Engineer: The target is an MmcQ-like protein from Flavobacteriaceae: MDQGDCLRLSKSGIIVFARSNGVLTFGCSGKATKQAVQPVKKQKKMNIEEFRAYCIQKKGVTEEFPFDEHTLVFKVMGKMFALVALERIPSQANLKCDPEYGITLREEFDGVITPGYHMSKVHWNTLFLENLPPKLVFELIDHSFDLVVAKFTKKLKAEFDVLS

The starting minibinder is: NRERLERKKEEFKEAAEELYEKVMGEFRRRGLAGGKYSKKAEEAYRKFKEDIEKAAKNEPVEDLEEYFEEIYREYEATLLYLLGKAQ

Folding the sequences together gives this model.
């Protein structure tokens, strides 16, 4: 969706229908301008490669296939914070989330952020990556990572803190 | 306080065993016993038992209940995912 941009958000009065790239239509206040409105600044859609790149640059992160060759898991100091089932279409990833915030996200992004696939529906969400702004996806990766780090034992935290 | 935490540790161990037996029973019912997902579930259960004892031995008493819960939650996530992936 983002397509760019559009904001689905009501806050600015801009409404985006579906993700028909390059077509738009509905302007603020319900009028189209004389020029066809193209999303002038096309934002890159979030994809698995960008998701992966953002995860692995974090301190203490490894990537593994602990369940089968199709399930890519990112761990920090051995604890899972992100999971991608590579065989599923469309592209999607699971992230840990605070339970109350997770409910809010699922309500706001209905059908695009859903309860975690094959995981606790309380503590994990599934994100359909191509339909979310990259900035939000990065923020949710950070959130999941931070939740895991916050729950490290003191010994593990000490080991984590001395990594460069 | 120590006695209460030992009981709590045992409660998580019992819950973990119960989940393990459920998941392994489902693998057997589906004809998947001894397969790759079943073997990884065994490995996860072994790791859970190691991790929970390690925390009990090495971490401050005031934090142990949270650590036991986090160790269980990691284990639970692993087992549920393995069961969901198994066909």
């Amino acid at each position: 969706m983002d397509q760019g941009d559009c904001l689905r958000l009501s806050k600015s009065g801009i409404i985006v229908f579906a993700r028909s790239n390059g077509v738009l239509t509905f302007g603020c206040s319900g009028k189209a301008t004389k020029q066809a409105v193209q999303p002038v600044k096309k934002q890159k859609k979030m994809n698995i490669e960008e998701f992966r790149a953002y995860c692995i640059q974090k301190k203490g992160v490894t990537e593994e296939f602990p369940f089968d060759e199709h399930t890519l898991v990112f761990k920090v100091m051995g604890k899972m914070f992100a999971l991608v089932a590579l065989e599923r279409i469309p592209s999607q990833a699971n992230l840990k989330c605070d339970p109350e915030y997770g409910i809010t996200l699922r309500e706001e992004f209905d059908g695009v952020i859903t309860p975690g696939y094959h995981m606790s529906k309380v503590h994990w969400n599934t994100l359909f990556l191509e339909n979310l702004p990259p900035k939000l996806v990065f923020e949710l990766i950070d959130h999941s990572f931070d939740l895991v780090v916050a729950k490290f034992t003191k010994k593990l935290k000490a080991e984590f803190d001395v990594l460069s | 306080n120590r006695e209460r935490l030992e009981r709590k540790k045992e409660e998580f161990k019992e819950a973990a065993e119960e989940l393990y037996e459920k998941v392994m029973g489902e693998f057997r019912r589906r004809g998947l016993a001894g397969g790759k997902y079943s073997k990884k579930a065994e490995e996860a259960y072994r790791k859970f038992k190691e991790d929970i004892e390690k925390a009990a031995k090495n971490e401050p008493v005031e934090d142990l209940e949270e650590y036991f819960e986090e160790i269980y939650r990691e284990y639970e996530a692993t087992l549920l995912y393995l069961l969901g992936k198994a066909q």

All structures and binding outcomes here are computed, with no experimental support.

In the first trial, how do the binder substitutions glutamate 62 to valine, tyrosine 81 to valine and glycine 84 to asparagine affect affinity?

Analyst: Predicted affinity decreases. The binder's Tyr81 lies against the target's Phe67, Thr71, Leu83 and His118, while the smaller valine reaches only Phe67 and Met119. Asn84 hydrogen-bonds to the target's His118, as the glycine backbone did, and position 62 gives up only a marginal contact. Lost packing at 81 is the likeliest cause.

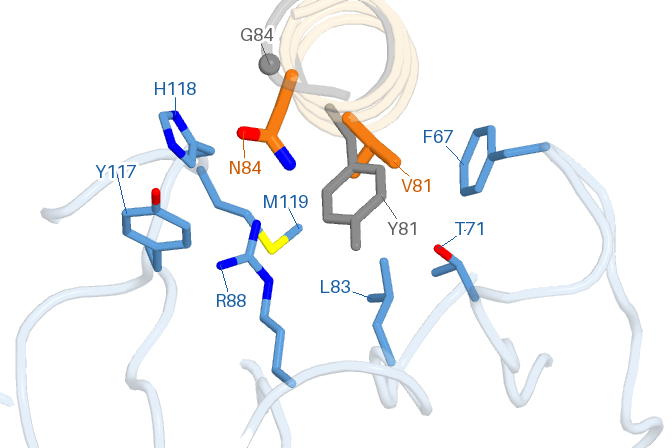
Tyrosine 81 to valine and glycine 84 to asparagine near target Phe67 and His118, with old side chains gray, new ones orange and target residues blue. Here and below, any dashes link polar atoms that lie close in one sampled model; only those that persist from model to model count as bonds in the text.

Engineer: How does the binder fare with lysine 36 to glutamate and glutamate 74 to isoleucine?

Analyst: It is predicted to bind much more weakly, and in a different pose. Position 36 loses its salt bridge to the target's Glu69. Ile74 touches the target's Pro66, Val73 and Met80, but cannot make glutamate's hydrogen bond to the Met80 backbone. Either loss could matter.

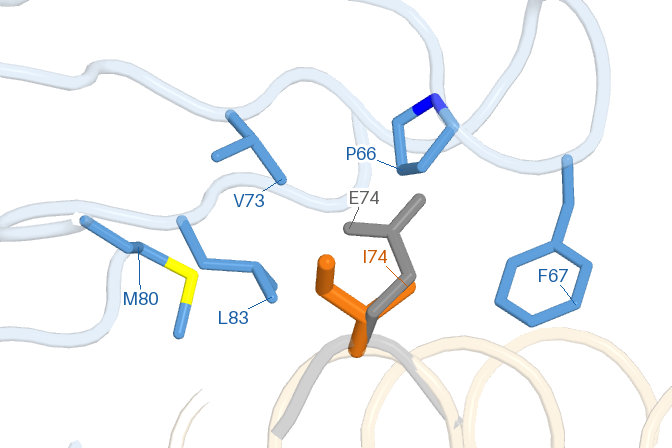
Glutamate 74 to isoleucine, designs overlaid, near target Pro66, Val73 and Met80.

Engineer: Are aspartate 51 to glutamate and asparagine 58 to aspartate an improvement?

Analyst: Yes, a predicted improvement, and this becomes the working design. Asp51 hardly reaches the target's Lys79, whereas glutamate, one carbon longer, forms a salt bridge with it. Asp58 brings a negative charge to the fringe of the target's Lys155. Both plausibly suit this lysine-rich surface.

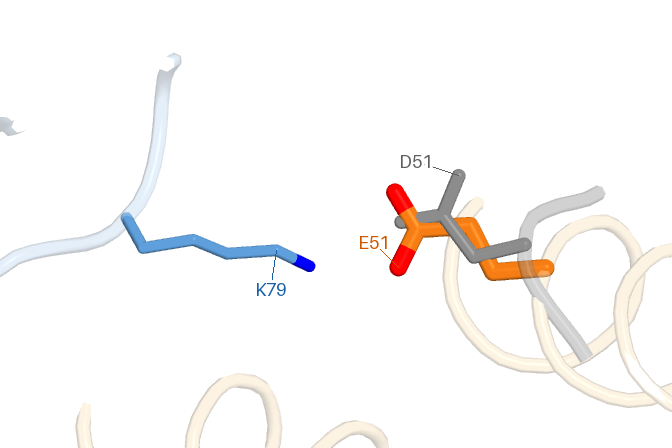
Aspartate 51 to glutamate beside target Lys79.

Engineer: Does binding get worse or better with aspartate 63 to glutamate and glutamate 74 to tyrosine?

Analyst: Far worse, the predictions say. The pose changes, with Tyr74 leaving the target's Met80 for the patch around Phe67, Leu83 and His118 that the binder's Tyr81 normally occupies. Glu63 gains a salt bridge to the target's Lys79, but new contacts in a rearranged complex need not mean a better fit.

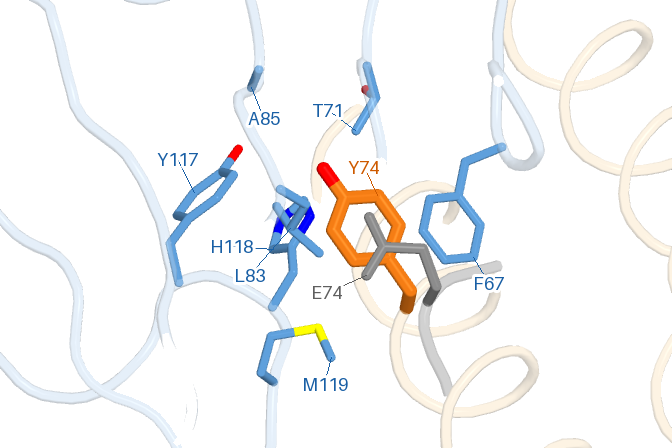
Glutamate 74 to tyrosine, designs overlaid, near target Phe67, Leu83 and His118.

Engineer: Would tyrosine 37 to glutamine and alanine 77 to valine give the target a stronger partner?

Analyst: No, a much weaker one is predicted. Gln37 trades tyrosine's packing and hydrogen bond with the target's Asp68 for a bond to the Phe67 backbone. Val77 presses on the target's Met80 and Met119, which alanine only grazes. Contacts around the target's Lys154 also reshuffle, so the extra bulk may be nudging the helix.

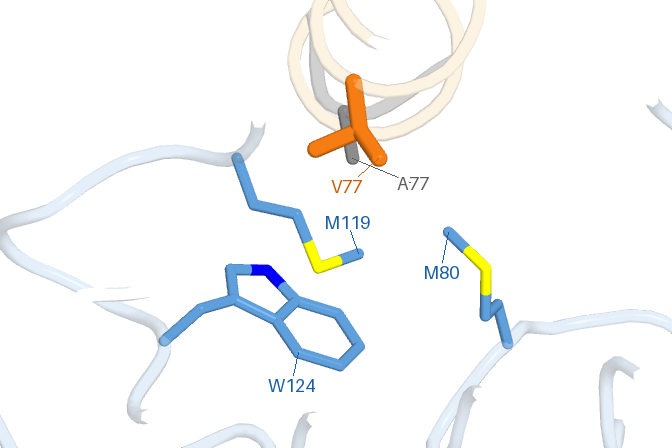
Alanine 77 to valine near target Met80, Met119 and Trp124.

Engineer: How do aspartate 63 to proline and tyrosine 81 to threonine alter recognition of the target?

Analyst: Predicted recognition worsens sharply. Of the target residues that Tyr81 contacts, threonine keeps only Phe67, and the backbone hydrogen bond with His118 disappears. Pro63 makes no lasting contact and may disturb its helix. A short side chain at 81 again looks inadequate, though proline could share the blame.

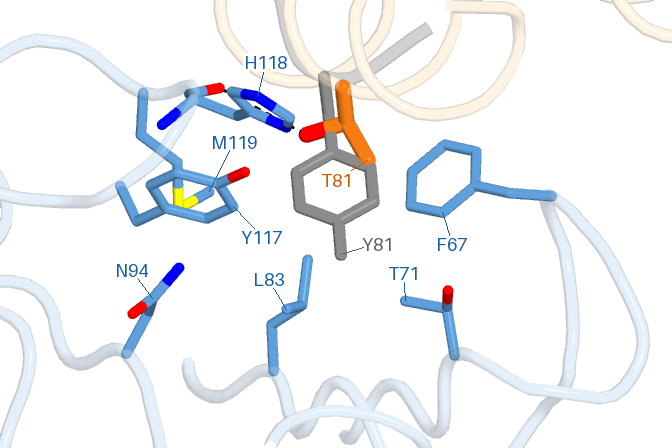
Tyrosine 81 to threonine near target Phe67, Leu83 and His118.

Engineer: What happens to affinity with glutamate 74 to valine, glutamate 76 to tyrosine and tyrosine 81 to tryptophan?

Analyst: Predicted affinity falls steeply, and the binder sits differently. Val74 lacks the hydrogen bond to the target's Met80 backbone. Trp81 lies against the target's His70 and Glu87, away from tyrosine's site, while position 76, previously without a stable contact, now meets His118. Tryptophan may be too bulky, but the change at 74 could also explain the shift.

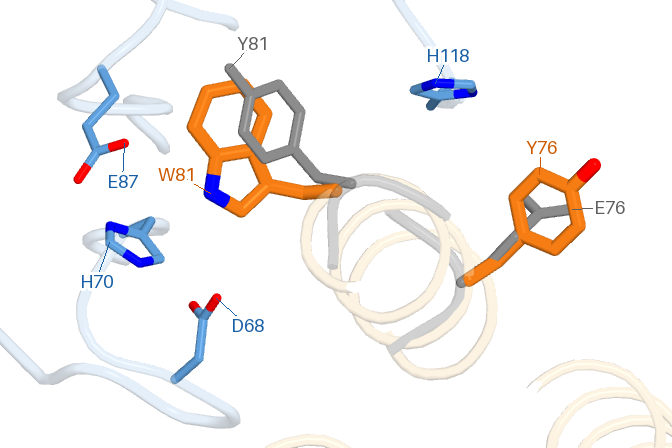
Tyrosine 81 to tryptophan and glutamate 76 to tyrosine, designs overlaid, near target His70, Glu87 and His118.

Engineer: How does a variant with tyrosine 37 to arginine, lysine 54 to arginine and arginine 73 to serine compare with the working design?

Analyst: It is expected to bind far more weakly. Despite its complementary charge, Arg37 only brushes the target's Asp68, where tyrosine fitted closely. Ser73 loses arginine's packing and hydrogen bond with the target's His123. Arg54, like the lysine before it, leaves a positive charge near the target's Lys155.

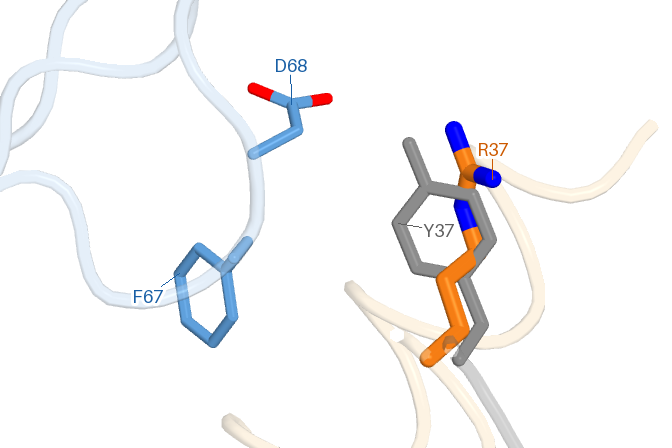
Tyrosine 37 to arginine near target Phe67 and Asp68.

Engineer: Do glutamate 51 to tyrosine and aspartate 63 to threonine improve binding?

Analyst: No, they are a predicted regression. Tyr51 gives up the salt bridge to the target's Lys79 and finds no replacement. Thr63 settles against the target's Thr153, but the binder's Glu59 loses its hydrogen bond there. This supports the idea that Glu51 is useful.

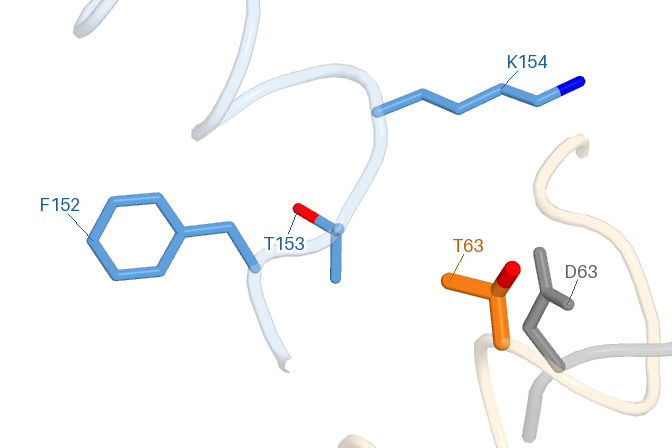
Aspartate 63 to threonine near target Thr153 and Lys154.

Engineer: Which way does binding go with glutamate 59 to aspartate and glutamate 70 to aspartate?

Analyst: It most likely gets worse, going by the model. Asp59, in a binder loop, loses glutamate's hydrogen bonds to the target's Thr153 and Lys154 backbone. Position 70 switches its salt bridge from the target's Lys96 to Lys79, which the binder's Glu51 then no longer holds. The charges are unchanged, so reach appears to matter.

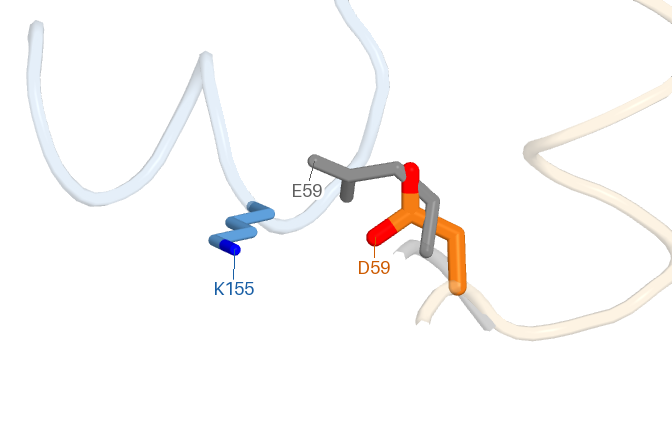
Glutamate 59 to aspartate, designs overlaid, near target Lys155.

Engineer: Is the binder a stronger partner with glutamate 59 to arginine, tyrosine 67 to isoleucine and glutamate 76 to leucine?

Analyst: No, it is predicted to be far weaker, and no reliable complex emerges from which to read new contacts. In the working design, Glu59 and Tyr67 both hold the target's Thr153 and Lys154 backbone, while Glu76 has no regular partner. Arginine may be repelled by the nearby lysines, and isoleucine lacks tyrosine's hydroxyl.

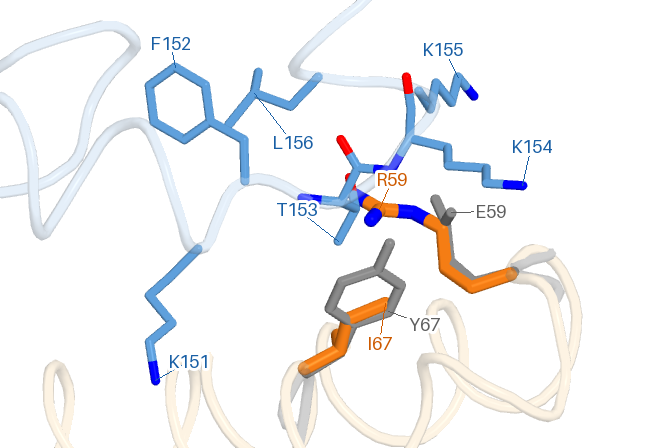
Glutamate 59 to arginine and tyrosine 67 to isoleucine, designs overlaid, near target Thr153, Lys154 and Lys155.

Engineer: What do leucine 5 to alanine and lysine 54 to glutamate do to recognition?

Analyst: Predicted recognition improves, and both substitutions join the working design. Lys54 sits near the target's Lys155, and reversing its charge turns a likely repulsion into a salt bridge. Position 5 has no sustained target contact before or after, so Glu54 is the more plausible contributor, though it is not tried alone.

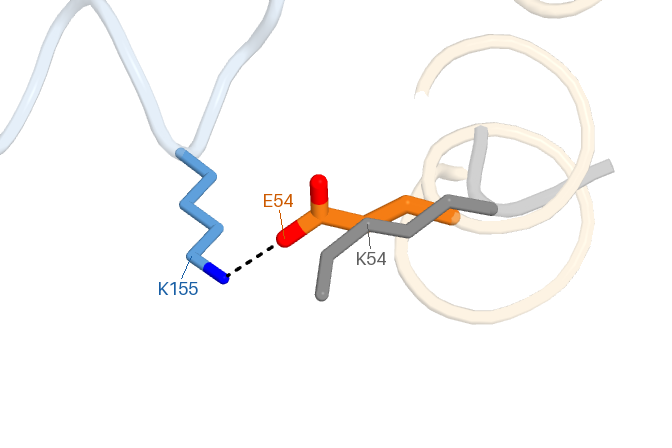
Lysine 54 to glutamate beside target Lys155.

Engineer: What is the effect on affinity of arginine 73 to isoleucine and tyrosine 81 to methionine?

Analyst: There is no discernible effect on predicted affinity, so the working design stands. Ile73 still rests on the target's His123. Met81 covers much of tyrosine's site, including the target's Phe67, Leu83, His118 and Met119. A long, flexible hydrophobic side chain can apparently stand in for the ring, at least in this pairing.

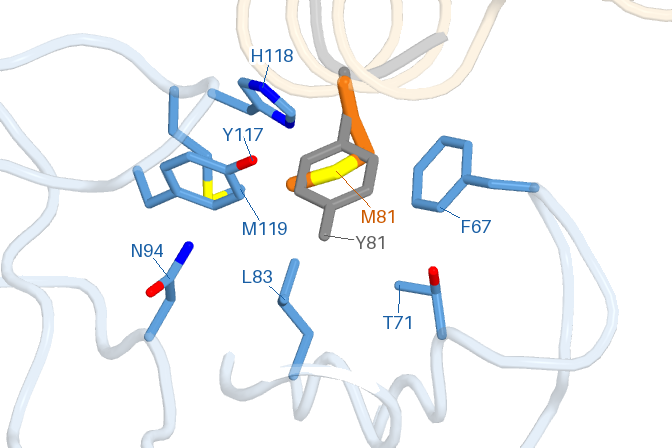
Tyrosine 81 to methionine near target Phe67, Leu83, His118 and Met119.

Engineer: How does it bind with tyrosine 37 to phenylalanine, glutamate 66 to serine and lysine 85 to arginine?

Analyst: More tightly, according to the prediction, and all three are carried forward. Arg85 keeps lysine's salt bridges to the target's Asp68 and Glu87, and its broader guanidinium group adds hydrogen bonds to Thr71 and Tyr117. Phe37 still lies against the target's Asp68, without the hydrogen bond, and Ser66 gives up a salt bridge to Lys151. The arginine network may outweigh those losses.

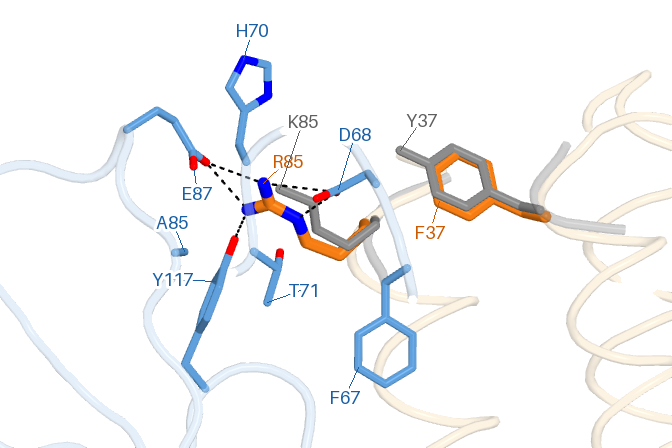
Lysine 85 to arginine and tyrosine 37 to phenylalanine near target Asp68, Thr71, Glu87 and Tyr117.

Engineer: Are glutamate 59 to tryptophan and glutamate 74 to tyrosine a step forward?

Analyst: No, a large regression is predicted, with no trustworthy placement of the binder. Glu59 hydrogen-bonds to the target backbone at Lys154 and Lys155, and Glu74 does so at Met80. Replacing both carboxylates with bulky rings probably removes two anchors at once.

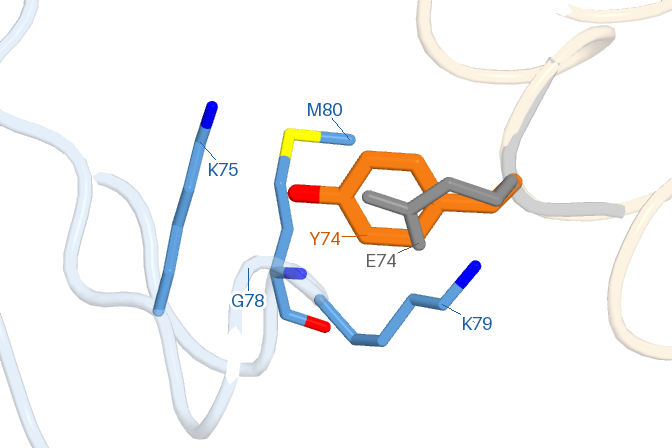
Glutamate 74 to tyrosine, designs overlaid, near target Lys79 and Met80.

Engineer: Which design is best overall?

Analyst: The working design with Ala5, Phe37, Glu51, Glu54, Asp58, Ser66 and Arg85. It has a confidently modelled interface and is predicted to bind far better than the start. Its sequence is: NRERAERKKEEFKEAAEELYEKVMGEFRRRGLAGGKFSKKAEEAYRKFKEEIEEAAKDEPVEDLESYFEEIYREYEATLLYLLGRAQ

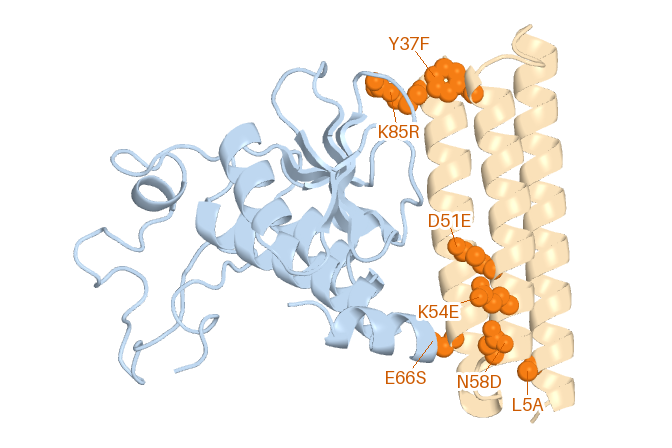
The whole final complex, target pale blue and binder pale orange, with side chains that differ from the start as orange spheres.

Engineer: What does this target want from a binder?

Analyst: The predictions favor glutamates facing its lysines: binder position 51 for Lys79, 54 for Lys155 and 70 for Lys96. They also favor keeping the binder's Glu59, Tyr67 and Glu74, which hydrogen-bond to the target backbone.

The target's Phe67, Leu83 and His118 patch suits tyrosine at binder position 81, with methionine apparently tolerated, while binder Lys40, Thr78 and Leu82 also cover Phe67. The predictions favor arginine at 85 for the target's Asp68 and Glu87, an aromatic ring at 37 against Asp68, and enough bulk at 73 to reach His123.

They argue against short side chains or tryptophan at 81, hydrophobic or aromatic replacements at 74, shortening the glutamates at 59 and 70, and positive charge near the target's Lys155. Since every trial combines substitutions, each preference for a single position remains an inference.